# Variants of a minibinder against a phage tail collar domain-containing protein

The target was a phage tail collar domain-containing protein from Rhodospirillales.

Target sequence: MDVYIGEIRLFSYARLPLGWLPADGRRLSVNHFIALFSLIGTTYGGDGEKEFALPTLESPAPGLQYCIAVGGVFPRLQD

Starting binder sequence: HEIKLVLKAAKKALKAAKTSKKLKKLFRKYGKKLRKALAKNDSPEAKEKAINEFIKMMYREVRKRPELRDVFLEVAAELLN

Co-folded model of the target and the binder:
């Protein structure tokens, strides 16, 4: 099953898979995460030149956290 | 993907959207830089830098004119796949 960049899923803190980051508002390098940047831009903060921010999504239950896919398949419009 | 075809399609889409002469000129400038970087047998880092600069330029223009978002996302999909 393919993972699409920008997807949001719920994971346990103990099991953060490769290609995912916590949706905790951290700042990422635009140059290092250019594909995710092209999809979300500075919607959640950042200058859009050096950095952009991930969404901040509150944990829905103890031991769990929302995560965003930073690797995977780039989504296409009308696809 | 042939990069020349991708850039031609994007330029045509921007013209069809009736964008300013200034934006068309800017797209051509960065498109030329991108084609030159991708045509060389230089480092992968140089190619990555050219792609990143192009995407950042496109994002700056979408911020000014949100109606261009779909055109830029189609271009981004061609560049990043």
């Amino acid at each position: 099953m393919d993972v699409y960049i920008g997807e949001i899923r719920l994971f346990s803190y103990a099991r953060l898979p490769l290609g995912w980051l916590p949706a905790d508002g951290r700042r990422l390098s635009v140059n290092h995460f250019i594909a995710l940047f092209s999809l979300i831009g500075t919607t959640y903060g950042g200058d859009g030149e050096k950095e952009f921010a991930l969404p901040t999504l509150e944990s829905p239950a103890p031991g769990l956290q929302y995560c965003i896919a930073v690797g995977g398949v780039f989504p296409r419009l009308q696809d | 993907h042939e990069i020349k075809l991708v850039l031609k399609a994007a330029k045509k889409a921007l013209k069809a959207a009736k964008t300013s002469k200034k934006l068309k000129k800017l797209f051509r400038k960065y498109g030329k830089k991108l084609r030159k970087a991708l045509a060389k047998n230089d480092s992968p880092e140089a190619k990555e830098k050219a792609i990143n600069e192009f995407i950042k330029m496109m994002y700056r223009e979408v911020r000014k004119r949100p109606e261009l978002r779909d055109v830029f996302l189609e271009v981004a999909a061609e560049l990043l796949n």

All structures and effects on binding described here were computed by a structure prediction model, so they are presumably reasonable guesses, not measurements.

## p.Leu5Lys and p.Glu74Asp

Binder Leu5, in helix 1, had no consistent contact with the target, and Glu74, in helix 4, only grazed target Leu77. With both mutated, predicted affinity increased over the starting design, and this variant became the parent sequence. Neither new residue engaged the target consistently, so the contacts did not explain the gain or show which mutation produced it.

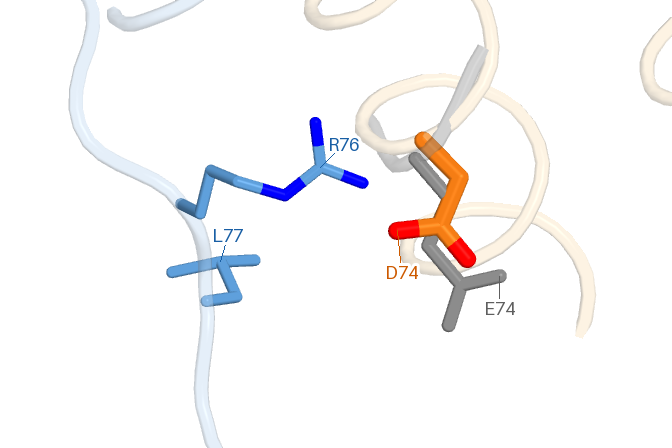
Binder p.Glu74Asp near target Arg76 and Leu77, with the old side chain in gray, the new one in orange and target residues in blue. Each close-up shows one of several predicted models, with close polar atoms joined by dashes; the discussion ignores those that don't recur across predictions.

## p.Leu73Glu

Glutamate replaced binder Leu73, a helix 4 residue that lay against target Leu77. Computed binding went down sharply. The variant could not be placed reliably on the target, probably because a charged carboxylate was a poor partner for a nonpolar leucine.

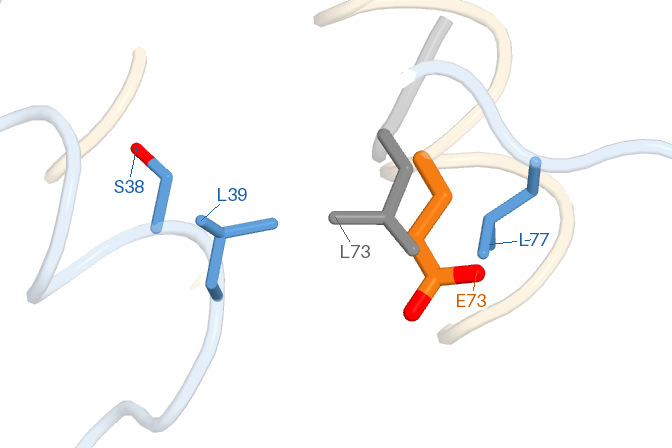
Binder p.Leu73Glu overlaid on the parent pose, with target Ser38, Leu39 and Leu77.

## p.Arg60Val and p.Leu80Val

Two binder residues became valine: Arg60 in helix 3, which formed a salt bridge with target Glu49, and Leu80 in helix 4, which rested on target Ala35 and Phe74. The pair was predicted to impair binding severely. No dependable bound arrangement emerged, and the lost charge, the shorter nonpolar side chain or both could have been responsible.

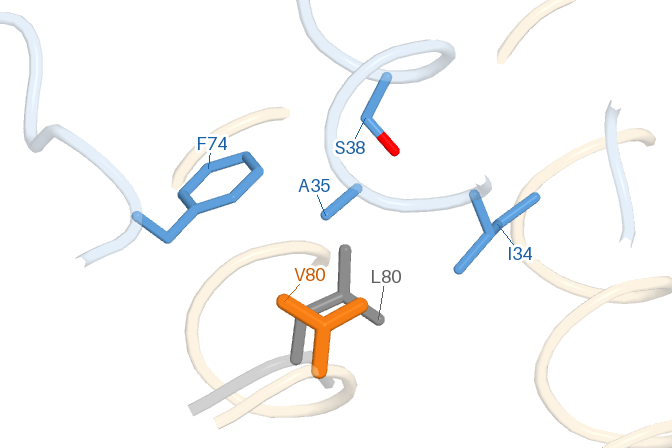
Binder p.Leu80Val with target Ile34, Ala35, Ser38 and Phe74.

## p.Leu73Tyr

This variant put an aromatic ring in place of binder Leu73, the neighbor of target Leu77. Predicted affinity decreased. Tyr73 touched target Leu39 as well as Leu77, so broader contact was not enough. Its bulk or its polar hydroxyl may have suited this aliphatic patch less well than leucine did.

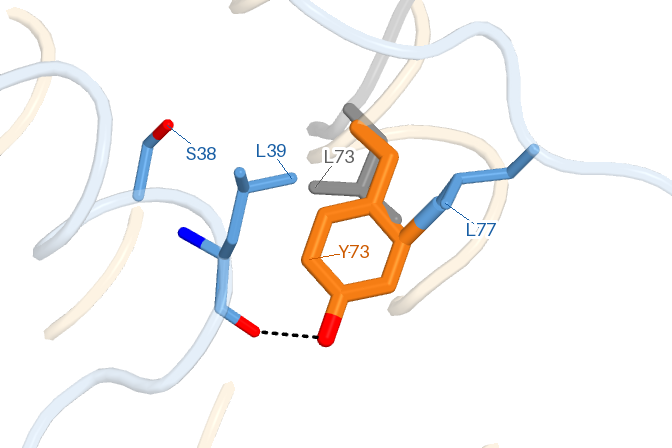
Binder p.Leu73Tyr with target Ser38, Leu39 and Leu77.

## p.Lys56Gly

Binder Lys56, in helix 3, lay along target Val30 and Glu49 and hydrogen-bonded to Asn31 and the Glu49 backbone. Changing it to glycine caused a large decrease in predicted affinity, and the binder's position became uncertain. Glycine has no side chain to supply those interactions, and its flexibility may also have weakened the helix.

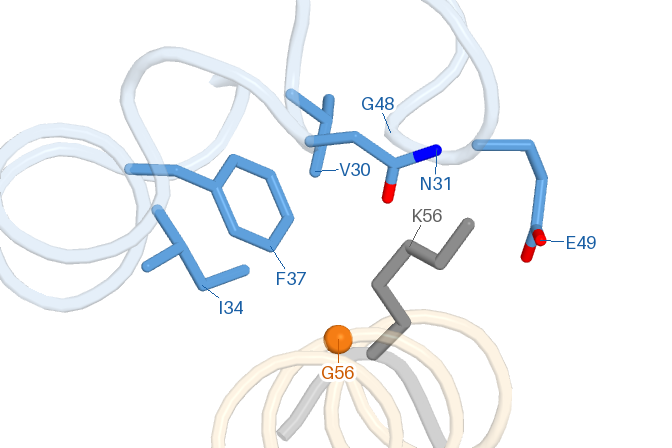
Binder p.Lys56Gly overlaid on the parent pose, with target residues including Val30, Asn31 and Glu49.

## p.Asn52Asp and p.Phe72Arg

In helix 3, binder Asn52 hydrogen-bonded to the backbone of target Asn31 and touched Ile34, while in helix 4, binder Phe72 leaned on target Ser38. When both became charged residues, computed binding fell steeply and no well-defined complex was obtained. Aspartate lacks the amide's hydrogen bond donor, and arginine lacks the phenyl ring; either loss might have mattered.

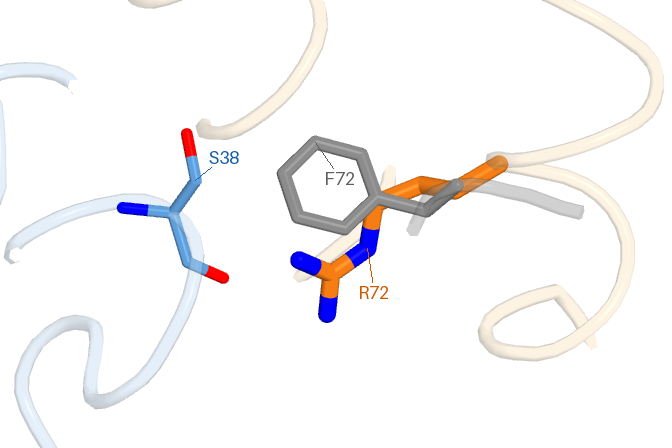
Binder p.Phe72Arg overlaid on the parent pose, with target Ser38.

## p.Glu78Asp

Binder Glu78, in helix 4, formed a salt bridge with target Arg76. Shortening it by one methylene was predicted to improve binding, and the variant became the parent sequence, retaining p.Leu5Lys and p.Glu74Asp.

Asp78 kept the bridge, and binder Asp74 now paired with the same arginine. In addition, binder Arg63 gained a hydrogen bond to the backbone of target Asp47, and binder Leu73 reached target Leu39. The shorter acid may have held Arg76 where both aspartates could engage it, letting the helices settle more favorably.

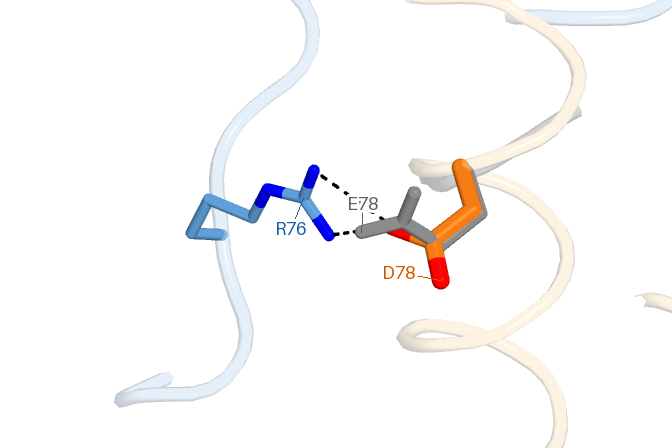
Binder p.Glu78Asp with target Arg76.

## p.Phe72Ser

The ring of binder Phe72, which rested against target Ser38, was exchanged for a small polar side chain. Predicted affinity dropped far below that of the new parent sequence. No reliable binding mode was found, suggesting that the ring's bulk supported the interface, the packing of the binder's own helices or both.

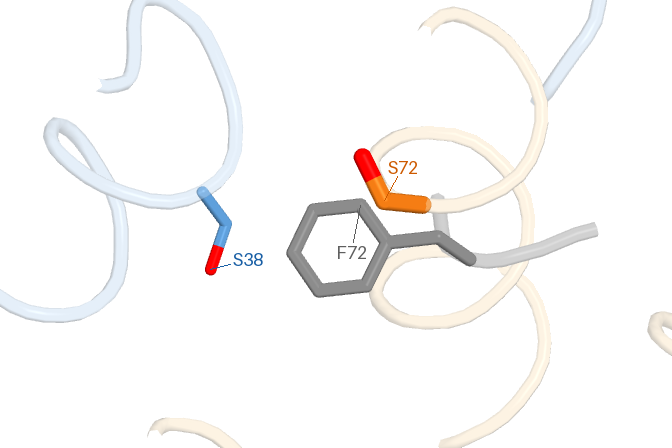
Binder p.Phe72Ser overlaid on the parent pose, with target Ser38.

## p.Arg60Met

Methionine, long but uncharged, replaced binder Arg60, the salt bridge partner of target Glu49. The result was a large fall in computed binding.

Met60 only brushed target Asp47 and Gly48. Binder Arg63 moved its hydrogen bond from target Asp47 to Thr42, and binder Asp74 lost its bridge to target Arg76. New contacts of binder Lys56 with target Ile34 and binder Ala76 with target Phe74 did not compensate. Length without charge appeared insufficient at position 60.

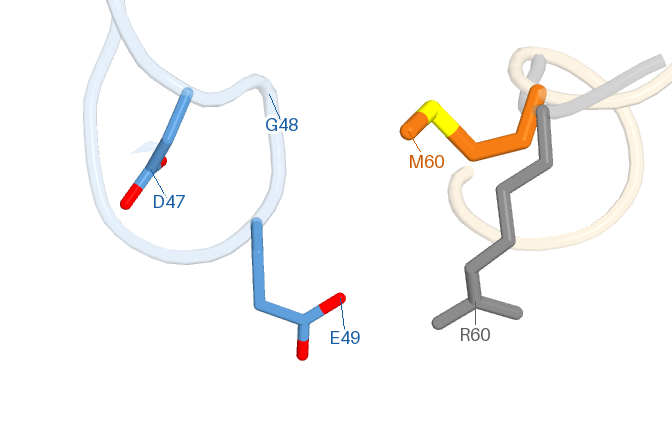
Binder p.Arg60Met with target Asp47, Gly48 and Glu49.

## p.Ile55Ala and p.Tyr59Leu

Both mutations lay in helix 3. Binder Ile55 touched target Ile34, and binder Tyr59 sat against target Phe37 and Gly41 while hydrogen-bonding to the backbone and side chain of Thr42. Together they were predicted to impair binding greatly, leaving the complex poorly defined. Both reduced the packing surface, and leucine could not replace the tyrosine's hydrogen bonds, but their separate effects were unresolved.

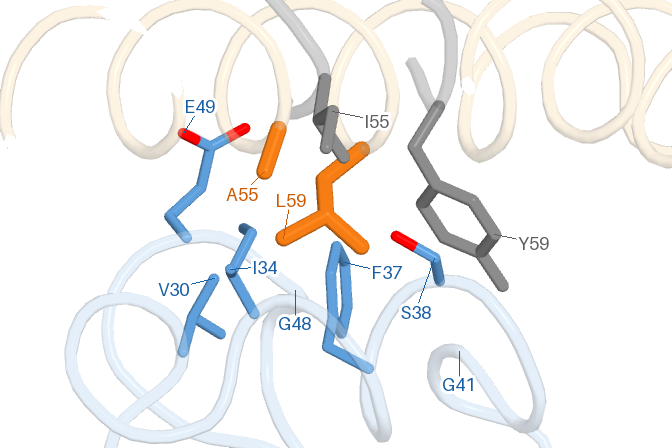
Binder p.Ile55Ala and p.Tyr59Leu overlaid on the parent pose, with target residues including Ile34, Phe37 and Gly41.

## p.Ile55Tyr

Here binder Ile55 alone was changed, presenting a larger side chain to target Ile34. Computed binding went down by a wide margin. The model gave no trustworthy placement, perhaps because a long, rigid phenol did not fit where a compact aliphatic group had been.

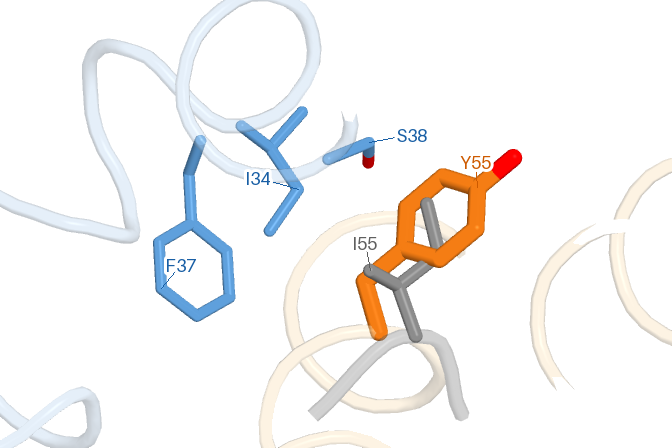
Binder p.Ile55Tyr overlaid on the parent pose, with target Ile34, Phe37 and Ser38.

## p.Lys56Arg and p.Arg63Lys

Two basic residues of helix 3 exchanged identities. Binder Lys56 had contacted target Val30, Asn31 and Glu49, while binder Arg63 had touched target Thr42 and hydrogen-bonded to the Asp47 backbone. The exchange decreased predicted affinity.

Arg56 kept the packing and the bond to Asn31, but formed a salt bridge with Glu49 in place of the backbone hydrogen bond. Lys63 scarcely reached Thr42. Since charge was conserved, the lost backbone bonds were a plausible cause, although neither mutation was tested alone.

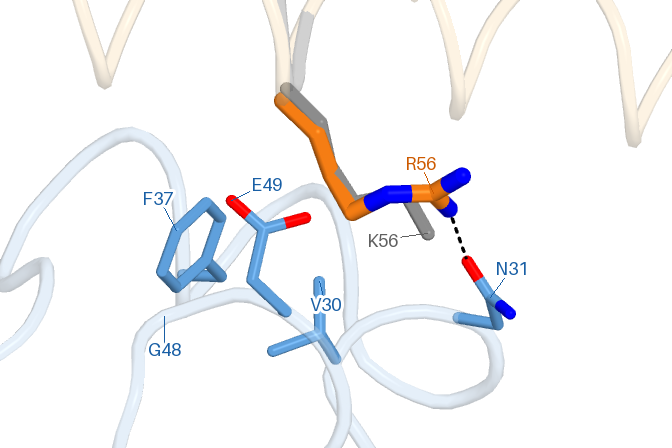
Binder p.Lys56Arg with target residues including Val30, Asn31 and Glu49.

## p.Leu80Val

Binder Leu80, which spanned target Ala35 and Phe74, became valine, this time with binder Arg60 intact. This mutation alone was predicted to impair binding severely. Val80 still met Phe74 but no longer Ala35, and binder Arg63 lost its bond to the target Asp47 backbone. Valine was probably too short to cover both partners, and its β-branching is also less favorable in a helix.

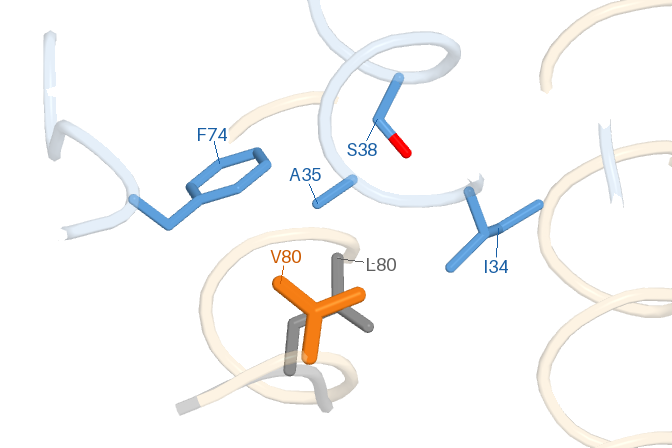
Binder p.Leu80Val with target Ile34, Ala35, Ser38 and Phe74.

## p.Lys56Arg and p.Arg60Lys

Binder Lys56 and Arg60 both engaged target Glu49, the first through a backbone hydrogen bond and the second through a salt bridge. Swapping them sent computed binding sharply down.

Lys60 preserved the bridge, and Arg56 still lay against target Val30 and Glu49, but its hydrogen bonds to Asn31 and the Glu49 backbone were absent. Binder Arg63 also lost its bond to target Asp47, while binder Ala76 gained contact with target Phe74. Hydrogen bond geometry seemed to matter here in addition to charge.

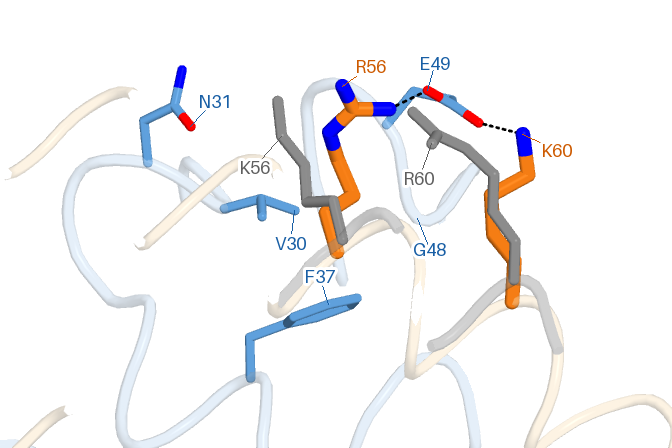
Binder p.Lys56Arg and p.Arg60Lys with target residues including Val30, Asn31 and Glu49.

## p.Asn52Ile

A nonpolar residue replaced binder Asn52, which had hydrogen-bonded to the target Asn31 backbone and touched Ile34. Predicted affinity was lower than for the parent sequence. Ile52 contacted both target residues without the hydrogen bond, suggesting that packing did not make up for the missing amide.

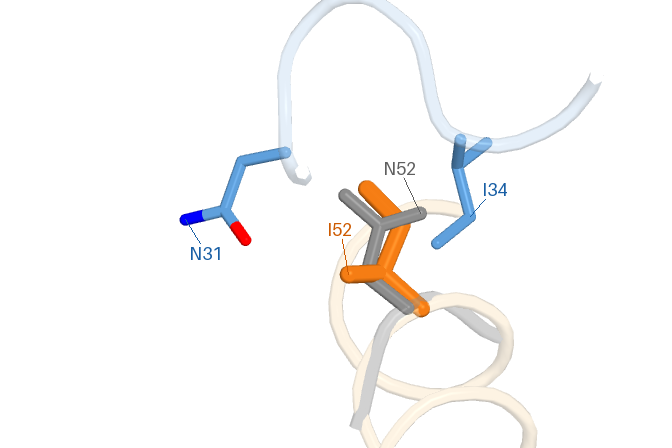
Binder p.Asn52Ile with target Asn31 and Ile34.

## p.Leu80Trp

Binder Leu80 was enlarged to tryptophan at its contact with target Ala35 and Phe74. A large decrease in predicted affinity followed.

Trp80 kept both partners and added target Ile34. Target Phe74 also gained a contact with binder Ala76 and a backbone hydrogen bond with binder Asn81. However, binder Lys12 came near the like-charged target Arg76, and binder Arg63 lost its bond to target Asp47. The indole may have shifted the binder; taken with the valine result, this suggested a site sized for leucine.

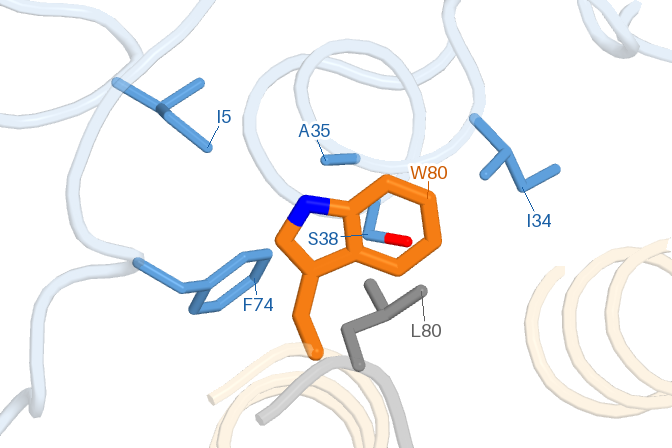
Binder p.Leu80Trp with target residues including Ile34, Ala35 and Phe74.

## p.Phe72Gln

Glutamine, longer than serine, took the place of binder Phe72 beside target Ser38. The mutation was predicted to weaken binding greatly, and the bound orientation was left in doubt. As two polar residues of different lengths had fared alike, the position probably depended on a large hydrophobic group.

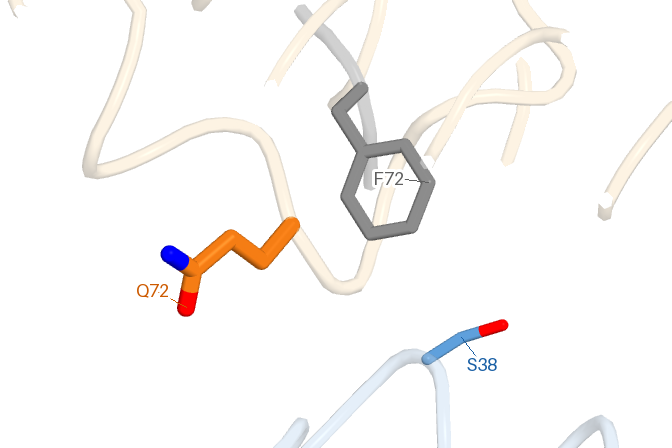
Binder p.Phe72Gln overlaid on the parent pose, with target Ser38.

## p.Arg69Val

Binder Arg69, in helix 4, hydrogen-bonded to the backbone of target Leu39. With valine there, computed binding dropped steeply and no convincing complex was modelled. A short nonpolar side chain could not supply that bond, which may have helped anchor the helix.

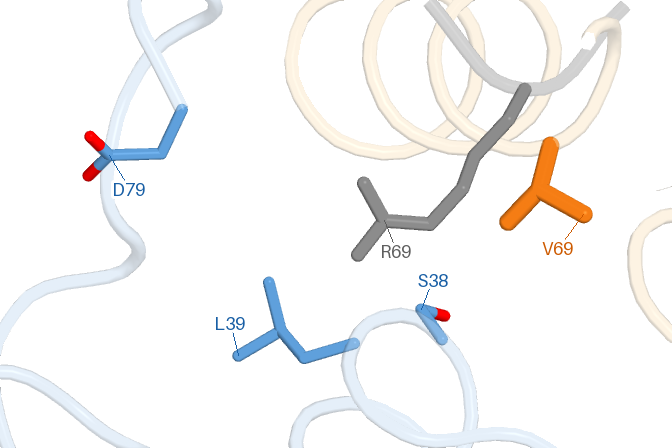
Binder p.Arg69Val overlaid on the parent pose, with target Ser38, Leu39 and Asp79.

## p.Ile55Gln

Binder Ile55, in contact with target Ile34, was replaced by a polar residue of similar size. Predicted affinity decreased greatly, and the binder could not be positioned with confidence. Together with the tyrosine variant, this suggested that the site required both a compact shape and nonpolar character.

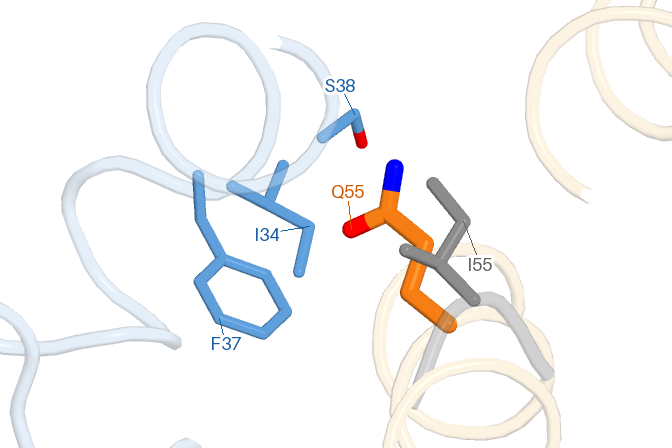
Binder p.Ile55Gln overlaid on the parent pose, with target Ile34, Phe37 and Ser38.

## p.Leu5Lys, p.Glu74Asp and p.Glu78Asp combined

The best design overall carried these three mutations, and its predicted affinity was far higher than that of the starting design. Its interface, formed by helices 3 and 4, was modelled with confidence.

Final binder sequence: HEIKKVLKAAKKALKAAKTSKKLKKLFRKYGKKLRKALAKNDSPEAKEKAINEFIKMMYREVRKRPELRDVFLDVAADLLN

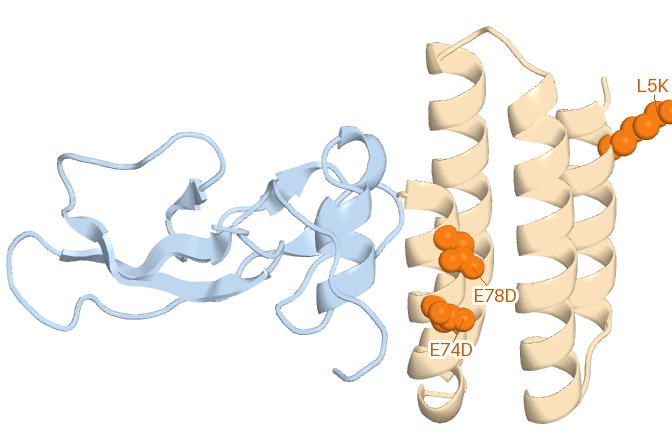
The whole final complex, with the target in pale blue, the binder in pale orange and side chains that differ from the start as orange spheres.

Along binder helix 3, the predictions favored close packing combined with precisely placed polar groups. These were an amide at position 52 for the target Asn31 backbone, isoleucine at 55 against target Ile34, and tyrosine at 59 for target Phe37, Gly41 and Thr42. Binder Lys56, Arg60 and Arg63 held the target loop from Asp47 to Glu49, with Lys56 also bonding to target Asn31.

Along helix 4, they favored arginine at 69 for the target Leu39 backbone, phenylalanine at 72 over target Ser38, leucine at 73 against target Leu39, and leucine at 80 across target Ala35 and Phe74. Short acidic side chains at 74 and 78 paired with target Arg76.

The predictions argued against polar replacements at binder positions 55, 72 and 73, a smaller or larger residue at 80, and removal of the polar groups at 52, 56, 60 and 69. Even paired lysine and arginine exchanges were disfavored, and extra contacts from bulkier residues did not raise computed binding.